Biochemist: The target is a phosphotransferase from Actinomycetes: WSARPGYAVLKQFYSRGRAGALKLGRPEVTPAVRAVSQALDRHAAAYYREFEAGPLTLLHGDSHLGNTFSTSDGRSGLLDWQVVWQGPGLREVSYWMTTGLGPEMRRAHERELLERYLDGLRSGGVPDVPQYGTAFERYRLFSAEAWDATAMTINWPGLQAEENAEAAWRRACVAVEDLDTASLLNRLR

The starting minibinder is: MKKEEIEEILKDKKIKNILIDILKELGIIFHNNKGDEEEILINILKSFSKKEVMELIKSYLEQ

The predicted pose of the binder on its target:
């Protein structure tokens, strides 16, 4: 959480990455995208309490379910949902859905995929699985972390293949707008 | 910073290794190619001033 050693350094690092991404002149930088960036700067301590690792940790193979399952057309990613509930948590699910699916595919299947994830947890014996509404709010919260990871990769070449970074950035920018992620972030105390 | 300033800083192998360790703690994975490590470091450090980089190193060593 926000009192751990090095937090000020991590905050500065991520804030600089976001600022750089917003200055690249990319067409995806809408008012909604700027609002998410501003909310992350303003509410960093509250947001950081929701997870223990920085957004760049999502770039590991376990965090990149789409890359792990070779979802070249997006359809095979939908077919791989049974694997999702066995390993990754909602943090990784949000990352995959908001960066790994085209916006039209995500919009069409977002509720269905989340419901199947939650049903998978229940079938696997996980206690206290949240209702969809609560899970969706968490999913929206994690979309800010997912967007933040894409901002790092678009701003600093070498962290991801350029084509992957650009695709993920575009998808995440649309997702935070669709999900109104900034409004959720601004309600954190 | 400009590339040349960064390359001068990275000549000190102790400093370079500390910066690599910091990036690994942020979740950055380096491949086994040393050219890739330095290129990634240069790309990231261009976003910071020398003062900011030295403060980053100091904060990391004091944790």

Structural biologist: All structures and effects on binding here are computed predictions, not measurements.

Biochemist: Do p.Ile44Leu and p.Glu52Lys make this a better binder?

Structural biologist: No, a worse one by prediction, so the start remains our reference. There, binder Ile44 rests against target Phe13 and Trp156, while binder Glu52 hydrogen-bonds to target Gln12 and forms a salt bridge with Arg16. The variant cannot be placed reliably. Lysine may repel that arginine, but neither edit is isolated.

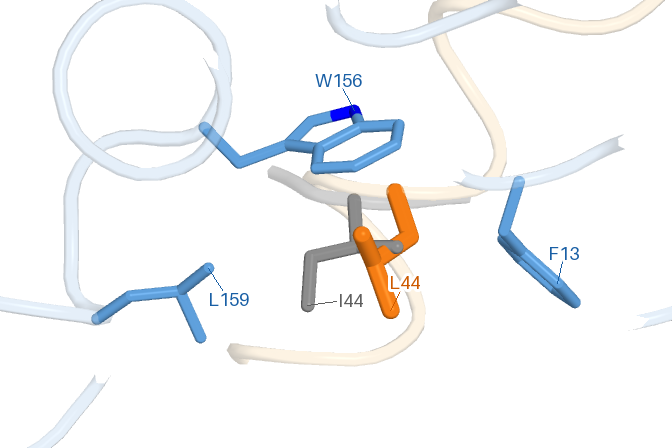
The p.Ile44Leu edit, with the old side chain gray, the new one orange, and target Phe13, Trp156 and Leu159 blue. Throughout, dashed lines are the polar contacts of just the one model drawn; only those that persist from model to model count as bonds in the text.

Biochemist: What happens to binding with p.Gly27Met and p.Ile40Gln?

Structural biologist: It is predicted to fall sharply. In the reference, binder Gly27 hydrogen-bonds through its backbone to target His60, and binder Ile40 touches target Gly158. The variant's placement is uncertain; reduced loop flexibility or added polarity could be responsible.

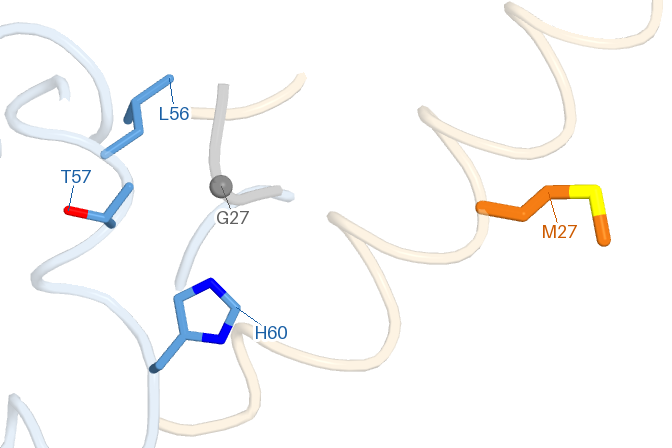
The p.Gly27Met edit, overlaid on the earlier pose near target Leu56, Thr57 and His60.

Biochemist: Is binding gained or reduced with p.Asn43Leu?

Structural biologist: Predicted binding is reduced. Binder Asn43 lies against target Pro157 and hydrogen-bonds to its backbone. Leucine's side chain cannot make that bond, perhaps explaining why no dependable pose emerges.

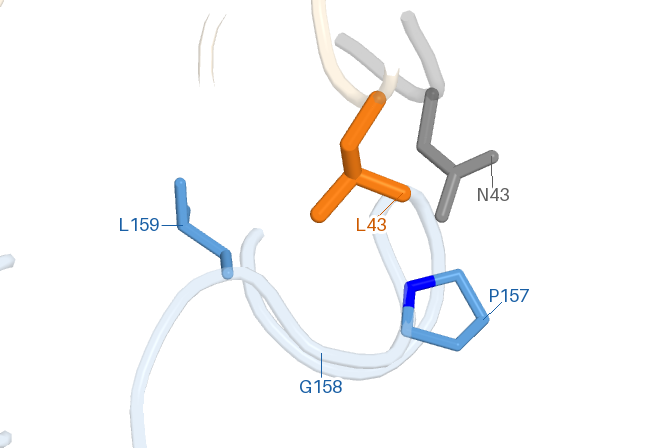
The p.Asn43Leu edit beside target Pro157, Gly158 and Leu159.

Biochemist: Assess whether p.Ile28Leu with p.Leu56Ile damages binding.

Structural biologist: It doesn't; predicted binding improves, and this becomes the reference. The pose shifts. Binder loop residue 28 leaves target Leu56 and Leu159 for Phe13, Tyr14, Met152 and Trp156, while binder residue 56 moves from target Val9 to Gln12 and Phe13. Together, the edits seem to cover the aromatic patch better.

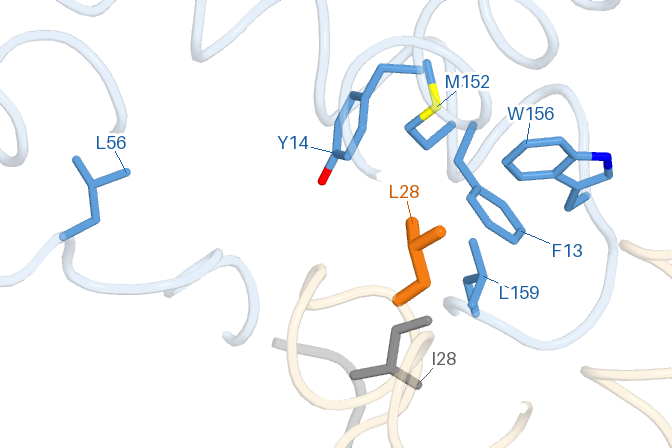
The p.Ile28Leu edit among target Phe13, Tyr14, Met152 and Trp156.

Biochemist: Does p.Lys34Val turn this into a better or a worse binder?

Structural biologist: A far better one, as modelled, and our new reference. Binder Lys34 has no lasting contact, whereas valine nestles against target Gly158, Gln160 and Ala161, pairing backbones with Gly158. Binder Asn33 and Gly35 also gain hydrogen bonds to the target backbone. Valine's preference for extended conformations may help organize this loop.

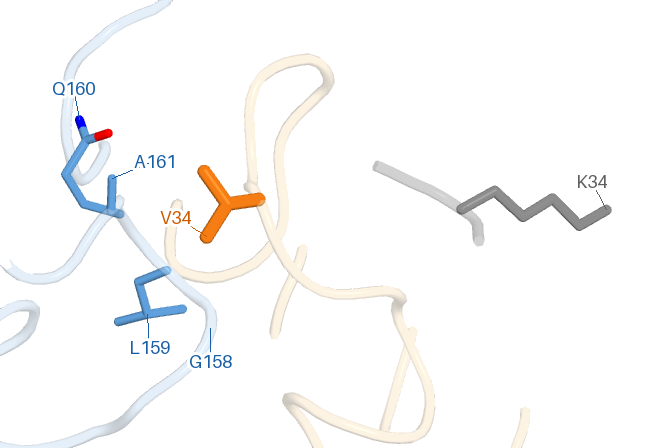
The p.Lys34Val edit near target Gly158 through Ala161, with the old binder overlaid on the new pose.

Biochemist: Do p.Ile40Leu and p.Phe48His improve the binder?

Structural biologist: No, it is predicted to be far worse. In the reference, binder Ile40 meets target Gly158 and Leu159, and binder Phe48 covers target Gln12, Phe13 and Arg16. The variant has no trustworthy pose. Histidine may be too polar, though leucine's different branching could also matter.

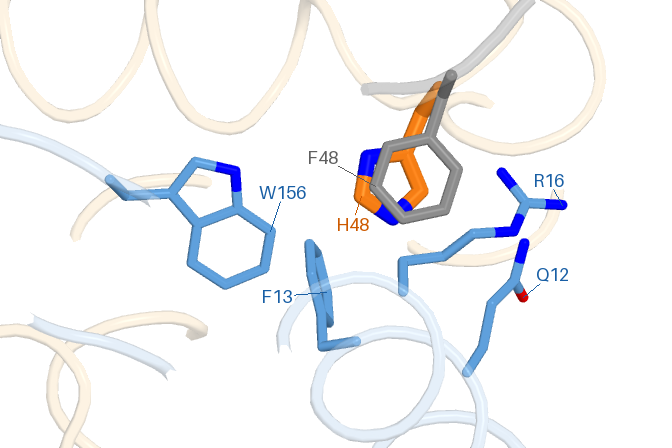
The p.Phe48His edit beside target Gln12, Phe13 and Arg16.

Biochemist: What happens to binding with p.Phe30Lys and p.Asp36Ser?

Structural biologist: It is expected to rise, and both edits carry forward. Binder residue 30 gives up its contact with target Leu58, and neither new loop residue steadily touches the target, so the contacts don't explain the gain.

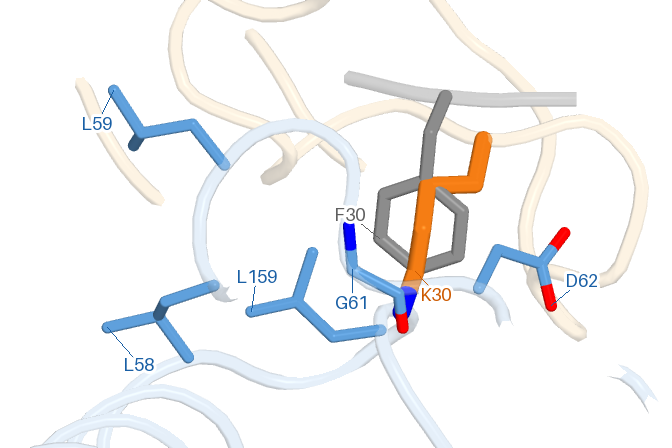
The p.Phe30Lys edit near target Leu58, Leu59 and Asp62.

Biochemist: Is binding gained or reduced with p.Glu25Ala, p.Glu52Arg, p.Ile56Met and p.Gln63Leu?

Structural biologist: Greatly reduced, the prediction says, with no reliable placement. In the reference, binder Glu25 and Gln63 touch target Pro5, Gln63 also bonds to the backbone of target Gly6, and binder Ile56 meets target Gln12 and Phe13. Reversing binder Glu52's charge beside target Arg16 is again a suspect, but blame cannot be assigned.

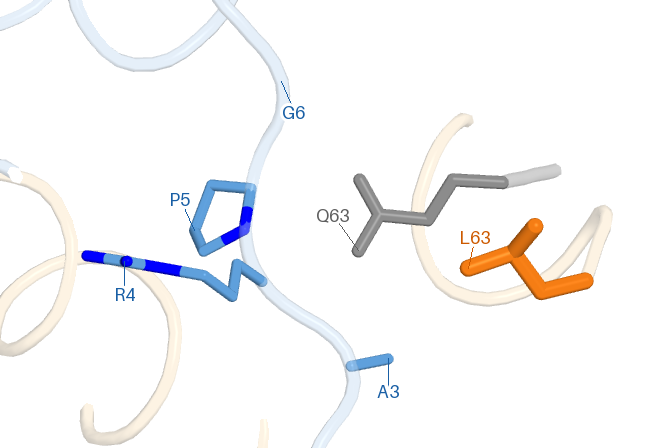
The p.Gln63Leu edit, overlaid on the earlier pose near target Pro5 and Gly6.

Biochemist: Assess whether p.Leu23Gln, p.Val34Leu, p.Ile40Arg and p.Ser59Ala damage binding.

Structural biologist: They do; predicted binding suffers badly. The pose shifts, binder residue 23 loses target Phe13, and binder Asn33 and Gly35 lose their bonds to the target backbone. Binder Leu34 keeps its backbone bond, and Arg40 and Ala59 keep their predecessors' partners. New contacts elsewhere apparently cannot compensate.

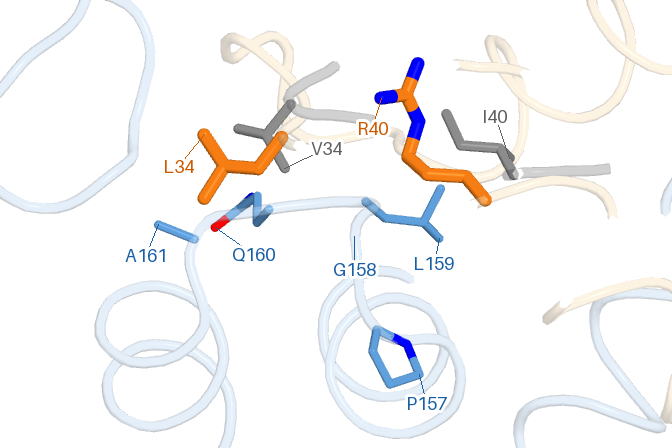
The p.Val34Leu and p.Ile40Arg edits beside target Pro157 through Ala161.

Biochemist: Does p.Ile44Val give a better or a worse binder?

Structural biologist: Neither; predicted binding stays comparable, and the reference stands. Valine still reaches target Phe13 and Trp156 from the binder's third helix, so isoleucine's extra carbon seems dispensable.

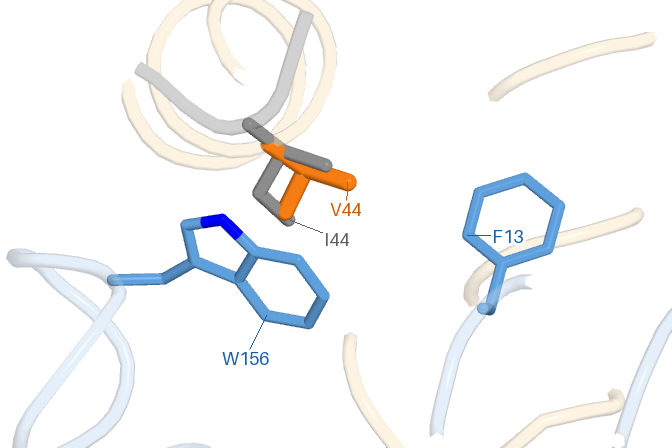
The p.Ile44Val edit beside target Phe13 and Trp156.

Biochemist: Do p.Val34Tyr, p.Gly35Tyr, p.Asn43Glu and p.Phe48Glu make a better binder?

Structural biologist: No, a far worse one by prediction, with its pose unresolved. Tyrosines may crowd the backbone pairing with target Gly158, while the glutamates may forfeit the bond to target Pro157 and the nonpolar cover over target Phe13.

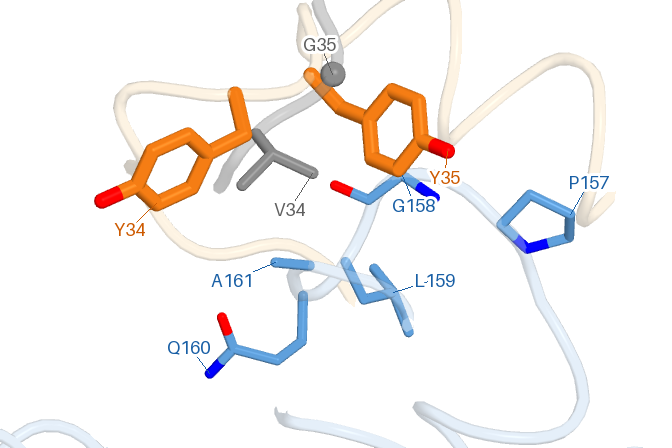
The p.Val34Tyr and p.Gly35Tyr edits, overlaid on the earlier pose near target Pro157 through Ala161.

Biochemist: What happens to binding with p.Glu25Ser and p.Val34Pro?

Structural biologist: It is expected to stay put, so we keep the reference. Binder Ser25 still touches target Pro5. Proline, lacking an amide hydrogen, loses the bond to target Gly158 but still contacts Gln160 and Ala161. A compact, conformationally restricted residue may matter more here than that bond.

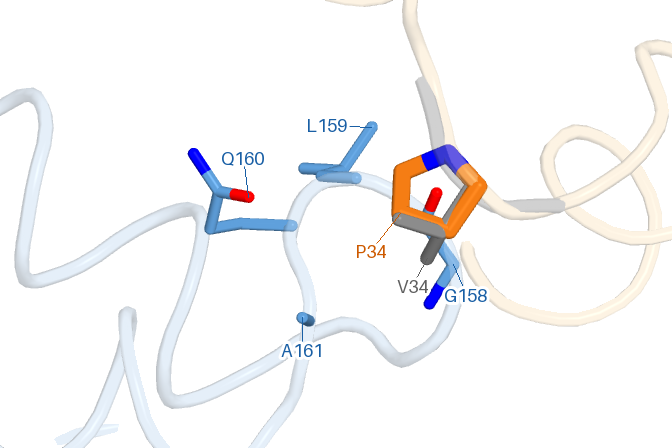
The p.Val34Pro edit near target Gly158 through Ala161, with the old binder overlaid on the new pose.

Biochemist: Is binding gained or reduced with p.Asn17Lys, p.Leu26Val, p.Asn32Asp and p.Ser59Lys?

Structural biologist: Gained, as computed, making this design the reference. Binder Val26 adds target Val9 while keeping Leu10, Phe13 and Tyr14. Binder Leu28 and Asn33 settle against target Trp156 and Leu159, respectively. Binder Lys59 only grazes the target, and Lys17 and Asp32 make no persistent contact. The fit may be snugger, but no single edit earns the credit.

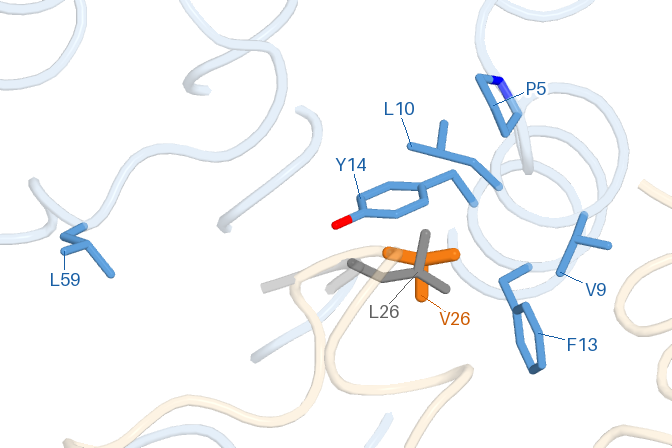
The p.Leu26Val edit among target Val9, Leu10, Phe13 and Tyr14.

Biochemist: Assess whether p.Asn43Asp damages binding.

Structural biologist: It does; modelled binding suffers. The hydrogen bond to target Pro157 disappears, and binder Ser47 no longer presses against target Trp156. Aspartate has asparagine's shape but, like leucine, lacks a side-chain donor, which suggests that donating to the backbone carbonyl matters.

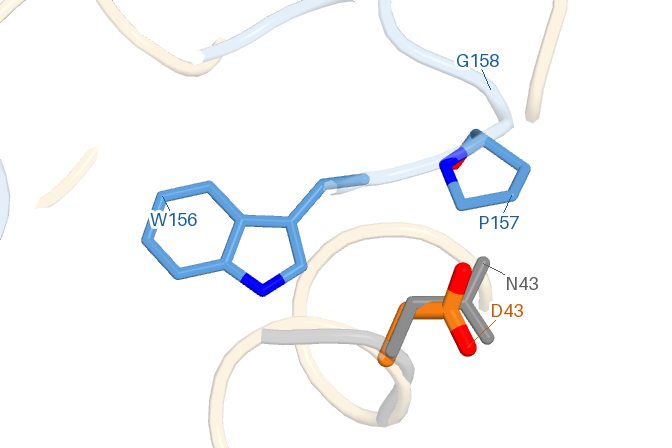
The p.Asn43Asp edit beside target Trp156, Pro157 and Gly158.

Biochemist: Do p.Val26Ala, p.Leu28Tyr, p.Asp32Asn and p.Val34Leu yield a better or a worse binder?

Structural biologist: A far worse one, by prediction. Binder Tyr28 additionally reaches target Leu59 and Leu159, and binder Asn32 bonds to the backbone of target Gly61. However, binder Ala26 loses target Val9, Leu10 and Phe13, and binder Leu34 loses target Ala161. The lost nonpolar packing may outweigh the additions.

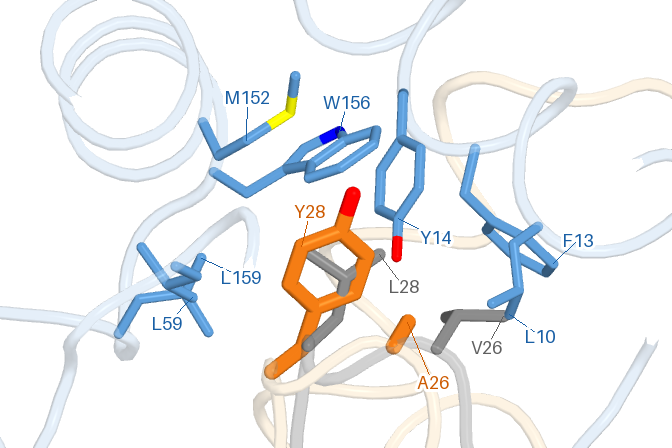
The p.Leu28Tyr and p.Val26Ala edits among target Leu10, Phe13, Tyr14 and Trp156.

Biochemist: Do p.Leu28Trp, p.Asp32Ile, p.Asn43Thr and p.Phe48His make a better binder?

Structural biologist: No, predicted binding is far worse, and no convincing pose appears. Tryptophan may overfill binder Leu28's aromatic niche, threonine may miss target Pro157, and histidine may cover target Phe13 poorly. These possibilities cannot be separated.

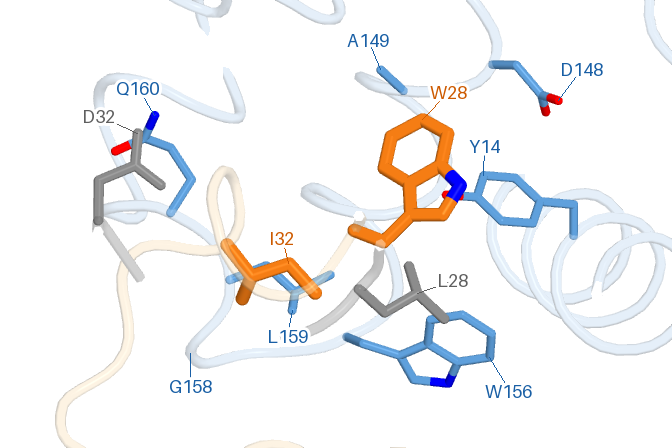
The p.Leu28Trp and p.Asp32Ile edits, overlaid on the earlier pose near target Tyr14, Trp156 and Leu159.

Biochemist: Which design is best overall?

Structural biologist: The one carrying p.Asn17Lys, p.Leu26Val, p.Ile28Leu, p.Phe30Lys, p.Asn32Asp, p.Lys34Val, p.Asp36Ser, p.Leu56Ile and p.Ser59Lys. It has a confidently modelled interface and is predicted to bind far better than the start: MKKEEIEEILKDKKIKKILIDILKEVGLIKHDNVGSEEEILINILKSFSKKEVMEIIKKYLEQ

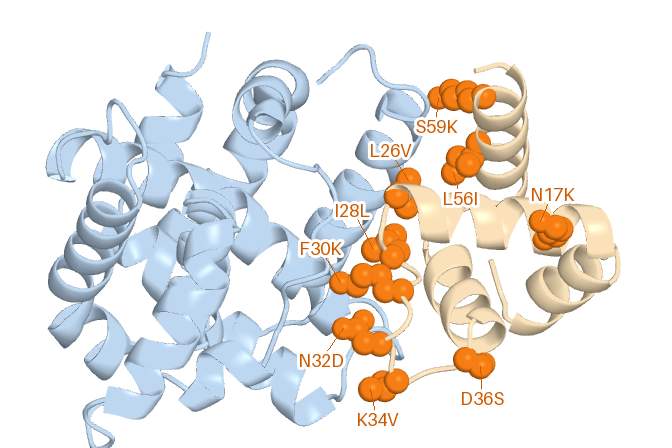
The final complex, with the target pale blue, the binder pale orange and side chains that differ from the start as orange spheres.

Biochemist: What does this target want from a binder?

Structural biologist: The predictions favor nonpolar cover around target Phe13 and Trp156, supplied by binder Ile22, Leu23, Val26, Leu28, Phe48, Ile56 and isoleucine or valine at 44. Along the target loop from Pro157 to Ala161, they favor hydrogen bonds from binder Asn33, Gly35 and Asn43, with compact valine or proline at 34. Binder Glu52 complements target Arg16.

The clearest thing to avoid is losing the side-chain donor at binder position 43. Less certainly, because those edits come in groups, the predictions disfavor positive charge at 52, polar replacements at 23, 40 or 48, alanine at 26, and bulky residues at 28, 34 or 35.